User: What does the starting design look like, and how does it sit on its target, a Knr4/Smi1-like domain-containing protein from Corynebacterium?

Target: MINLEDFAGFEDSYAFGKGSRLREIEAGFAEAPAWLPEDFKYLFTQCDRWALVGVEMFSPLPVPYSPDRRALTLNAEFHEDYPGHDDLFAAGEMGDNDYLVLQYVEDAVMCGYFNTEDEEWFGKKFPSLTAWAYACLKANGDPSV

Starting binder: SAEIIRELELALIDYGFYIYLYKAYIKMLKSFYDNGVKSGKATEEELEQILTKIANTTVKLNDTIAKYNEAAAELAAQ

Co-folded model of the target and the binder:
């Protein structure tokens, strides 16, 4: 599970808002795949909006200044634009219009970067969203990154 | 009016969020590029993809900064 307090001193983490009740978050993900991981859903009990190292995490609930930027709406657009990726869920977006995706594989959920230009993974696959998030935190404290 | 002021304030929050996000992404991409060159493990194609991502994100960053500055000036004039 991601604890946003662990990112409080990290300059490339920006969280906005206080989060929502789990019941409201579950309603916002009601039509999401059943395999959608709990660490992604529970994130939004801690914030309304989160950016981590250039990734905008997609909220299940509308935000006042961009009411259409909801995870399920954006995923409907993602799957319309990139058919044939039914095992993917777009968890976030970067400034180059690529995505951070979750992938259901044999009862596990992998996390990584998805290039829209060639519809392929870019770089390392992480064993969870949580693993990706804490790898971002460690990389900032490690001069080799 | 009060409605215009609120709309400008919300726009500034949104533009500020994306400015922050784009800067962080560019920094990460530059680190990936430098590490890829230093390690010798990145292909020429992979390095070119990173440079293209930086260029595209830089265009969005500059556009968003301009929008932020315009909205901030309009708010200050209210």
């Amino acid at each position: 599970m991601i604890n946003l307090e662990d990112f409080a001193g990290f300059e490339d983490s920006y969280a906005f808002g206080k989060g929502s009740r789990l019941r409201e978050i579950e309603a916002g993900f009601a039509e999401a795949p059943a395999w959608l991981p709990e660490d992604f859903k529970y994130l939004f009990t801690q914030c309304d909006r989160w950016a981590l190292v250039g990734v905008e995490m997609f909220s299940p609930l509308p935000v006042p200044y961009s009411p259409d930027r909801r995870a399920l709406t954006l995923n409907a657009e993602f799957h319309e634009d990139y058919p044939g990726h039914d095992d993917l869920f777009a968890a976030g977006e970067m400034g180059d219009n690529d995505y951070l995706v979750l992938q259901y594989v044999e009862d596990a959920v992998m996390c990584g970067y998805f290039n829209t230009e060639d519809e392929e993974w870019f770089g390392k696959k992480f064993p969870s969203l949580t693993a990706w998030a804490y790898a971002c935190l460690k990389a900032n404290g490690d001069p080799s990154v | 009016s009060a409605e215009i002021i609120r709309e400008l304030e919300l726009a500034l929050i949104d533009y500020g969020f994306y400015i922050y996000l784009y800067k962080a992404y560019i920094k990460m991409l530059k680190s990936f590029y430098d590490n890829g060159v230093k390690s010798g493990k990145a292909t020429e194609e992979e390095l070119e993809q990173i440079l293209t991502k930086i260029a595209n994100t830089t265009v969005k960053l500059n556009d968003t900064i301009a929008k932020y500055n315009e909205a901030a000036a309009e708010l200050a004039a209210q």

Model: It is a 78-residue minibinder. Its first helix lies across target strands and loops, with binder F17 against the target's Y14, R49, W50, A51 and E56. Its second helix meets the target around G95 and D96. Every structure and binding outcome here is computed rather than measured.

User: With that as the baseline, is Y20->F + F32->R a help, a hindrance, or neither?

Model: A predicted help, so this candidate becomes the baseline. In the first helix, F20 gives up the tyrosine's hydrogen bonds to the backbone of target E11, D12 and S13, but keeps contact with target Y14 and reaches A51. R32 still touches target F122 and adds a salt bridge to D142 and a hydrogen bond to S144. That charge pairing may contribute, though the mutations arrive together.

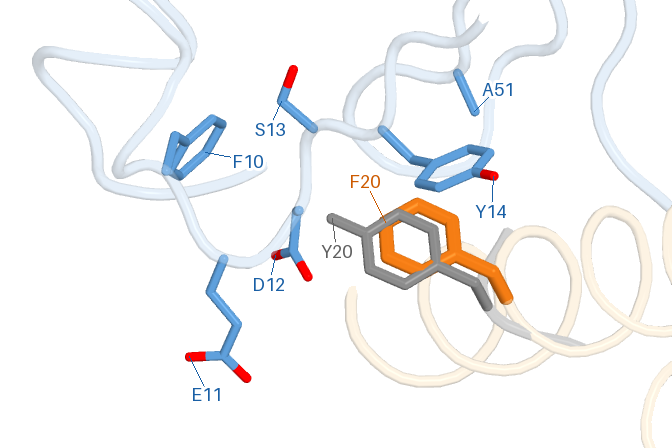
Y20->F near target D12, S13, Y14 and A51, with the old side chain gray, the new one orange and target residues blue. Dashes in these pictures mark polar contacts in a single prediction; the discussion ignores those that don't recur across predictions.

User: Does Y18->M + K27->V weaken or strengthen the grip?

Model: It weakens the predicted grip greatly. Binder Y18 hydrogen-bonds to target R49, E56 and R69, whereas methionine has no hydroxyl and only grazes the site. Further along the first helix, V27 loses the lysine's salt bridges to target E11 and D12. Either loss could be responsible.

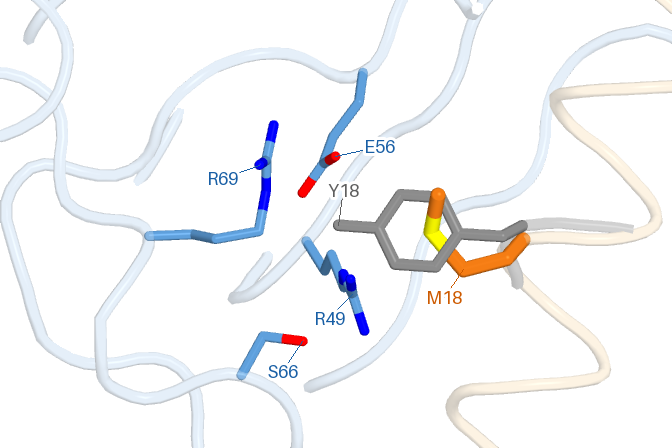
Y18->M beside target R49, E56 and R69.

User: Rate M28->E + R32->L: helps, hurts, or neutral?

Model: Hurts, by prediction. Binder M28 rests against target V53, Y113 and D142. Glutamate gains a hydrogen bond to the D142 backbone but brings negative charge near target D12. L32 touches only target V145, losing the salt bridge. Both mutations plausibly suit this acidic region less well.

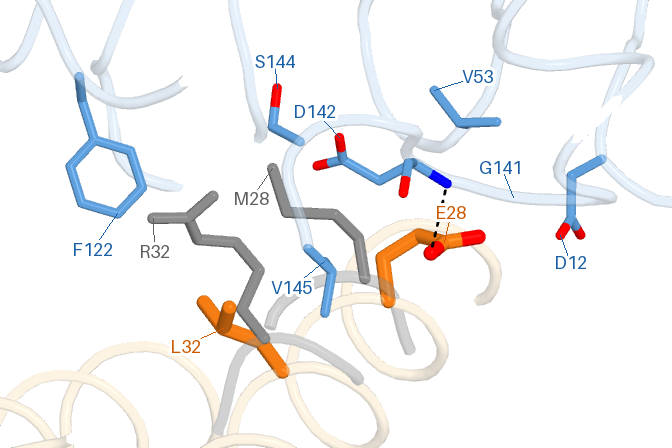
M28->E + R32->L among target D12, V53, D142 and V145.

User: What is your verdict on Q49->H?

Model: A hindrance, as modelled. In the binder's second helix, the glutamine only brushes target D118, and the histidine only brushes E117. Such faint contacts don't explain the decline.

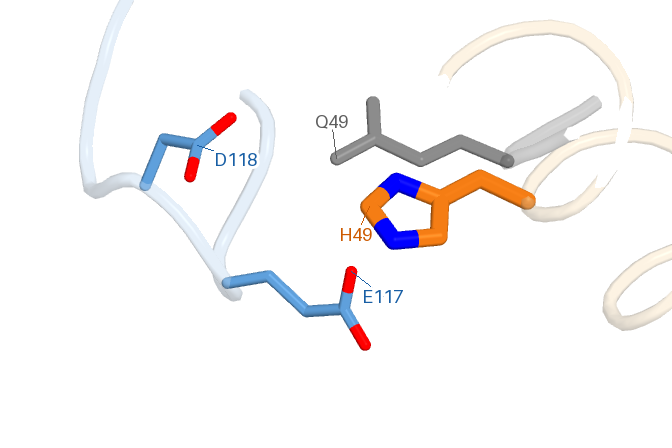
Q49->H near target E117 and D118.

User: Is the grip stronger or weaker with L10->K?

Model: Neither: the predicted grip is essentially unchanged, and the baseline keeps L10. Both side chains lie against target Y65 from early in the first helix, so lysine's hydrocarbon stem can presumably stand in for leucine.

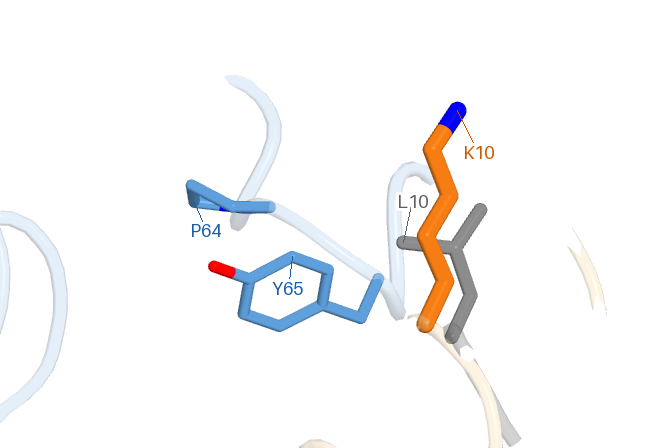
L10->K beside target P64 and Y65.

User: How would you rate Y15->H?

Model: It helps in the prediction and joins the baseline. The first-helix tyrosine has no lasting contact with the target, while the smaller histidine lightly touches target Y65. Binder D14 also loses a hydrogen bond to target S66, so the contacts offer no clear reason for the gain.

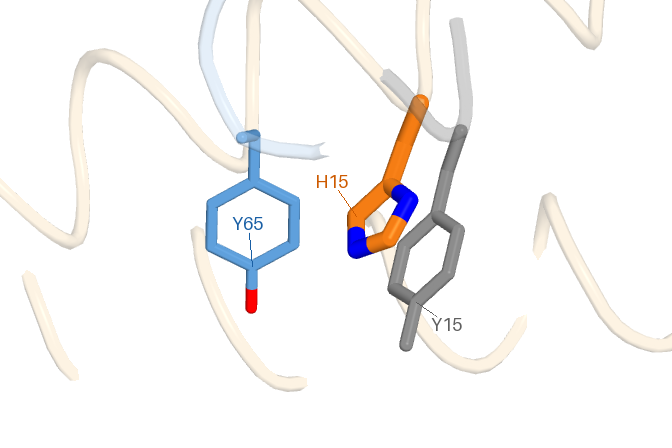
Y15->H beside target Y65.

User: Is R32->M a help or a hindrance?

Model: A predicted hindrance. Methionine lies against target F122 and V145, but cannot reproduce arginine's salt bridge to D142 or hydrogen bond to S144. This candidate isolates binder position 32, and suggests that nonpolar contact there does not make up for those bonds.

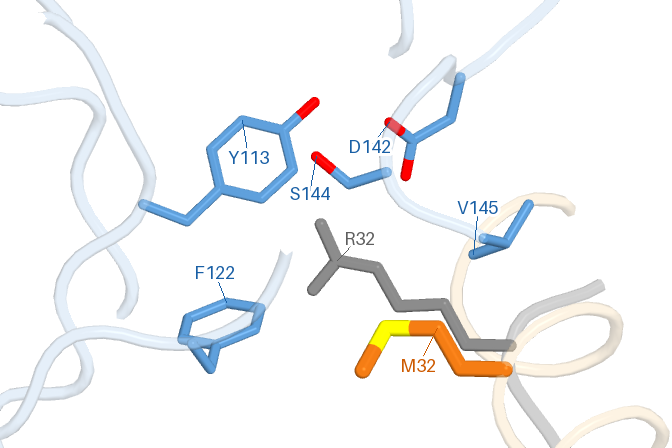
R32->M among target F122, D142, S144 and V145.

User: What does F17->Y + R32->Q do to the grip?

Model: Weakens it, according to the prediction. Binder Y17 keeps the phenylalanine's target neighbours, with no new bond from its hydroxyl. Q32 hydrogen-bonds to target D142 but lacks the charge for a salt bridge. That fits a preference for arginine, although the tyrosine may carry its own cost.

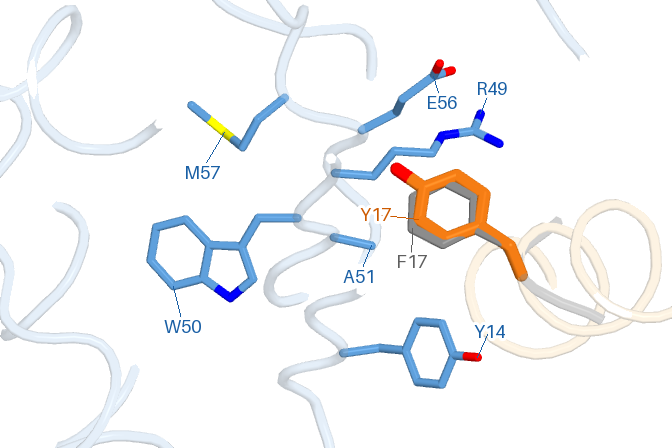
F17->Y against target Y14, R49, W50, A51 and E56.

User: Rate F17->A + K53->H.

Model: It hurts predicted binding badly. Alanine retains only target R49 from the ring's broad patch, and neighbouring binder Y18 loses its hydrogen bonds to target R49 and E56. In the second helix, H53 replaces lysine's salt bridges to target D98 and E117 with hydrogen bonds to N97 and E117. Removing the ring looks costly, but its share cannot be separated.

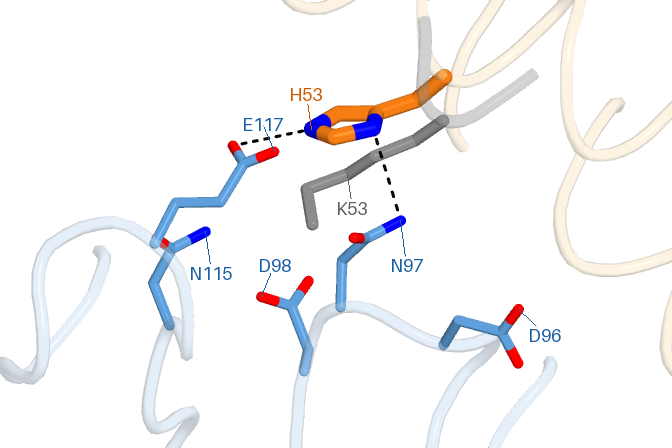
K53->H near target D96, N97, D98 and E117.

User: And your verdict on K53->I alone?

Model: A hindrance, as computed. Isoleucine touches target N97 but loses those salt bridges and a hydrogen bond to the backbone of target D96. Binder Y22 and Y25 also lose contacts with that stretch of the target. A long, positive side chain probably suits this acidic cluster best.

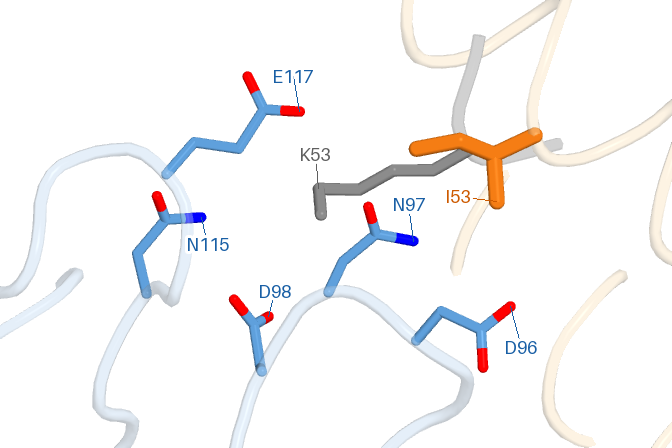
K53->I near target D96, N97, D98 and E117.

User: Does I13->L + R32->M strengthen or weaken the grip?

Model: It is predicted to weaken it. Binder I13 rests against target F16, which the differently branched leucine only skims. M32 again forfeits the bonds to target D142 and S144. Since that mutation is unfavorable alone, leucine's effect remains uncertain.

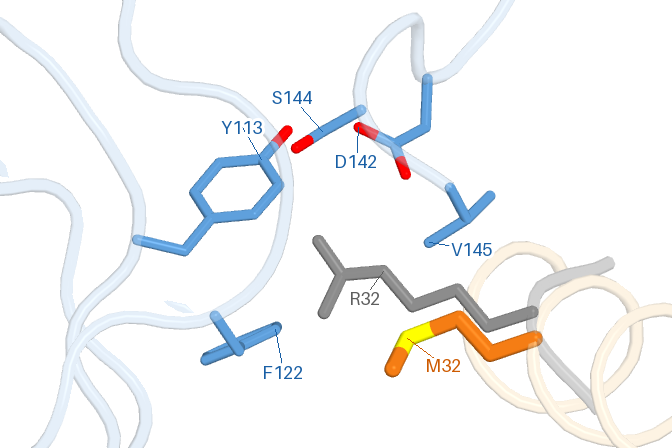
R32->M beside target F122, D142, S144 and V145.

User: Does Y18->E help, hurt, or prove neutral?

Model: Hurts, with a large predicted drop. Glutamate makes no stable target contact, losing the tyrosine's hydrogen bonds to target R49, E56 and R69. It might seem a match for the arginines, but it is shorter and shares E56's charge. Together with the methionine candidate, this suggests the site wants tyrosine's reach and hydroxyl.

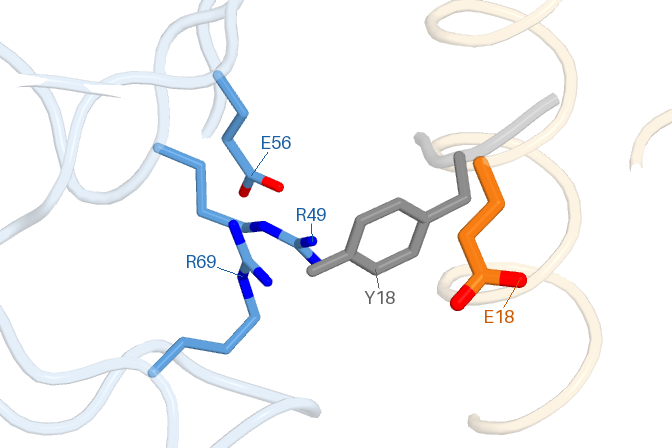
Y18->E beside target R49, E56 and R69.

User: Is Y22->H + N35->Q a help, a hindrance, or neither?

Model: A modelled hindrance. In the first helix, H22 loses the tyrosine's contact with target G95, while Q35 touches target V145 just as asparagine does. Binder Y25 and K53 also lose contacts with target D96. A looser hold on that region is a possible cause, but neither mutation is isolated.

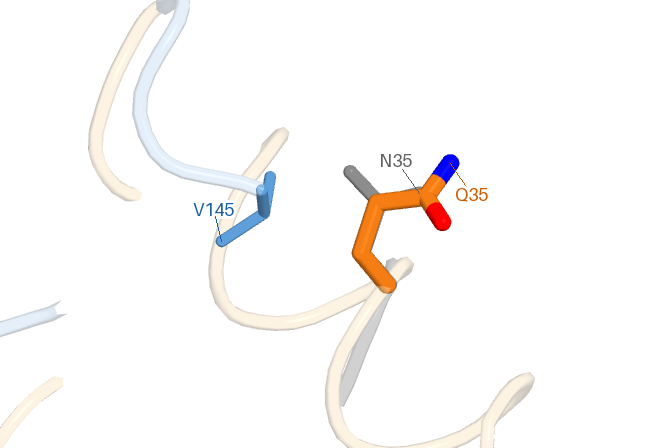
N35->Q beside target V145.

User: How does Y25->R affect the grip?

Model: It strengthens the predicted grip and enters the baseline. Midway along the first helix, tyrosine lies against target M94, G95 and D96 and hydrogen-bonds to D98. Arginine instead hydrogen-bonds to the backbone of target G54, E93 and M94. Its flexible chain and hydrogen-donating tip suit backbone carbonyls, which probably outweighs losses elsewhere, including binder Y18's bond to target R69 and Y22's contact with target G95.

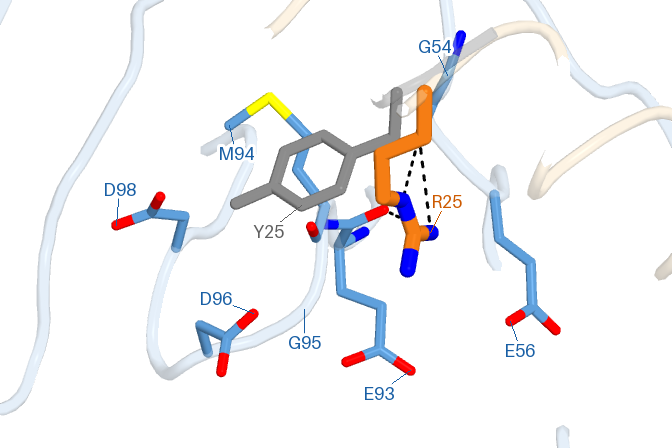
Y25->R among target G54, E93, M94, D96 and D98.

User: Rate D14->S + R25->W.

Model: It hurts severely in the prediction. Binder S14 still touches target Y65 but loses aspartate's salt bridge to R49 and hydrogen bond to S66. W25 contacts target G54, M94, D96 and Y113 and hydrogen-bonds to D96, yet gives up arginine's backbone bonds. The added bulk apparently cannot offset the combined polar losses.

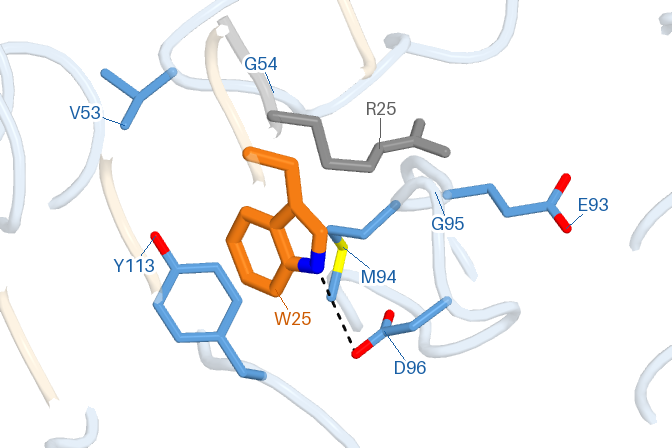
R25->W among target G54, E93, M94, D96 and Y113.

User: Is L21->A a help or a hindrance?

Model: Neither, really: predicted binding is about the same, and the baseline keeps L21. This first-helix leucine covers target A51, G54, V55 and E56, while alanine only grazes A51 and G54. A residue can apparently touch a broad surface without contributing much.

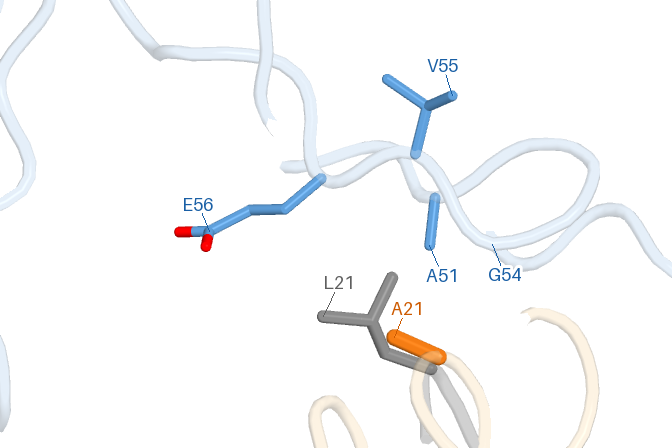
L21->A against target A51, G54, V55 and E56.

User: Which design comes out best overall?

Model: The baseline carrying Y15->H + Y20->F + Y25->R + F32->R. Its predicted binding is far better than the starting design's, and its interface is modelled with confidence.

Final binder: SAEIIRELELALIDHGFYIFLYKARIKMLKSRYDNGVKSGKATEEELEQILTKIANTTVKLNDTIAKYNEAAAELAAQ

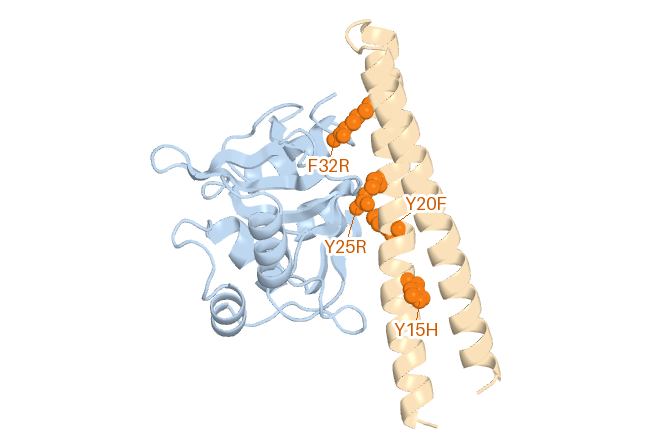
The whole final complex, with the target pale blue, the binder pale orange and side chains that differ from the start as orange spheres.

User: What does this target want from a binder?

Model: The predictions favor an aromatic centre flanked by well-placed charges. The clearest support is for binder Y18 bonding to target R49 and E56, R25 reaching the backbone of target G54, E93 and M94, R32 pairing with target D142, and K53 beside target D96 and D98.

Binder F17 on the target's strands, D14 paired with target R49, and K27 facing target E11 and D12 also look worth keeping, though they change only alongside other mutations. The same caution applies to F20 and M28. Binder H15 and Q49 are favored for unclear reasons, while position 10 tolerates lysine and position 21 alanine.

The predictions argue against replacing the binder's tyrosine at 18 with glutamate, stripping the positive charge from 32 or 53, and probably against shrinking 17 or placing an acid at 28.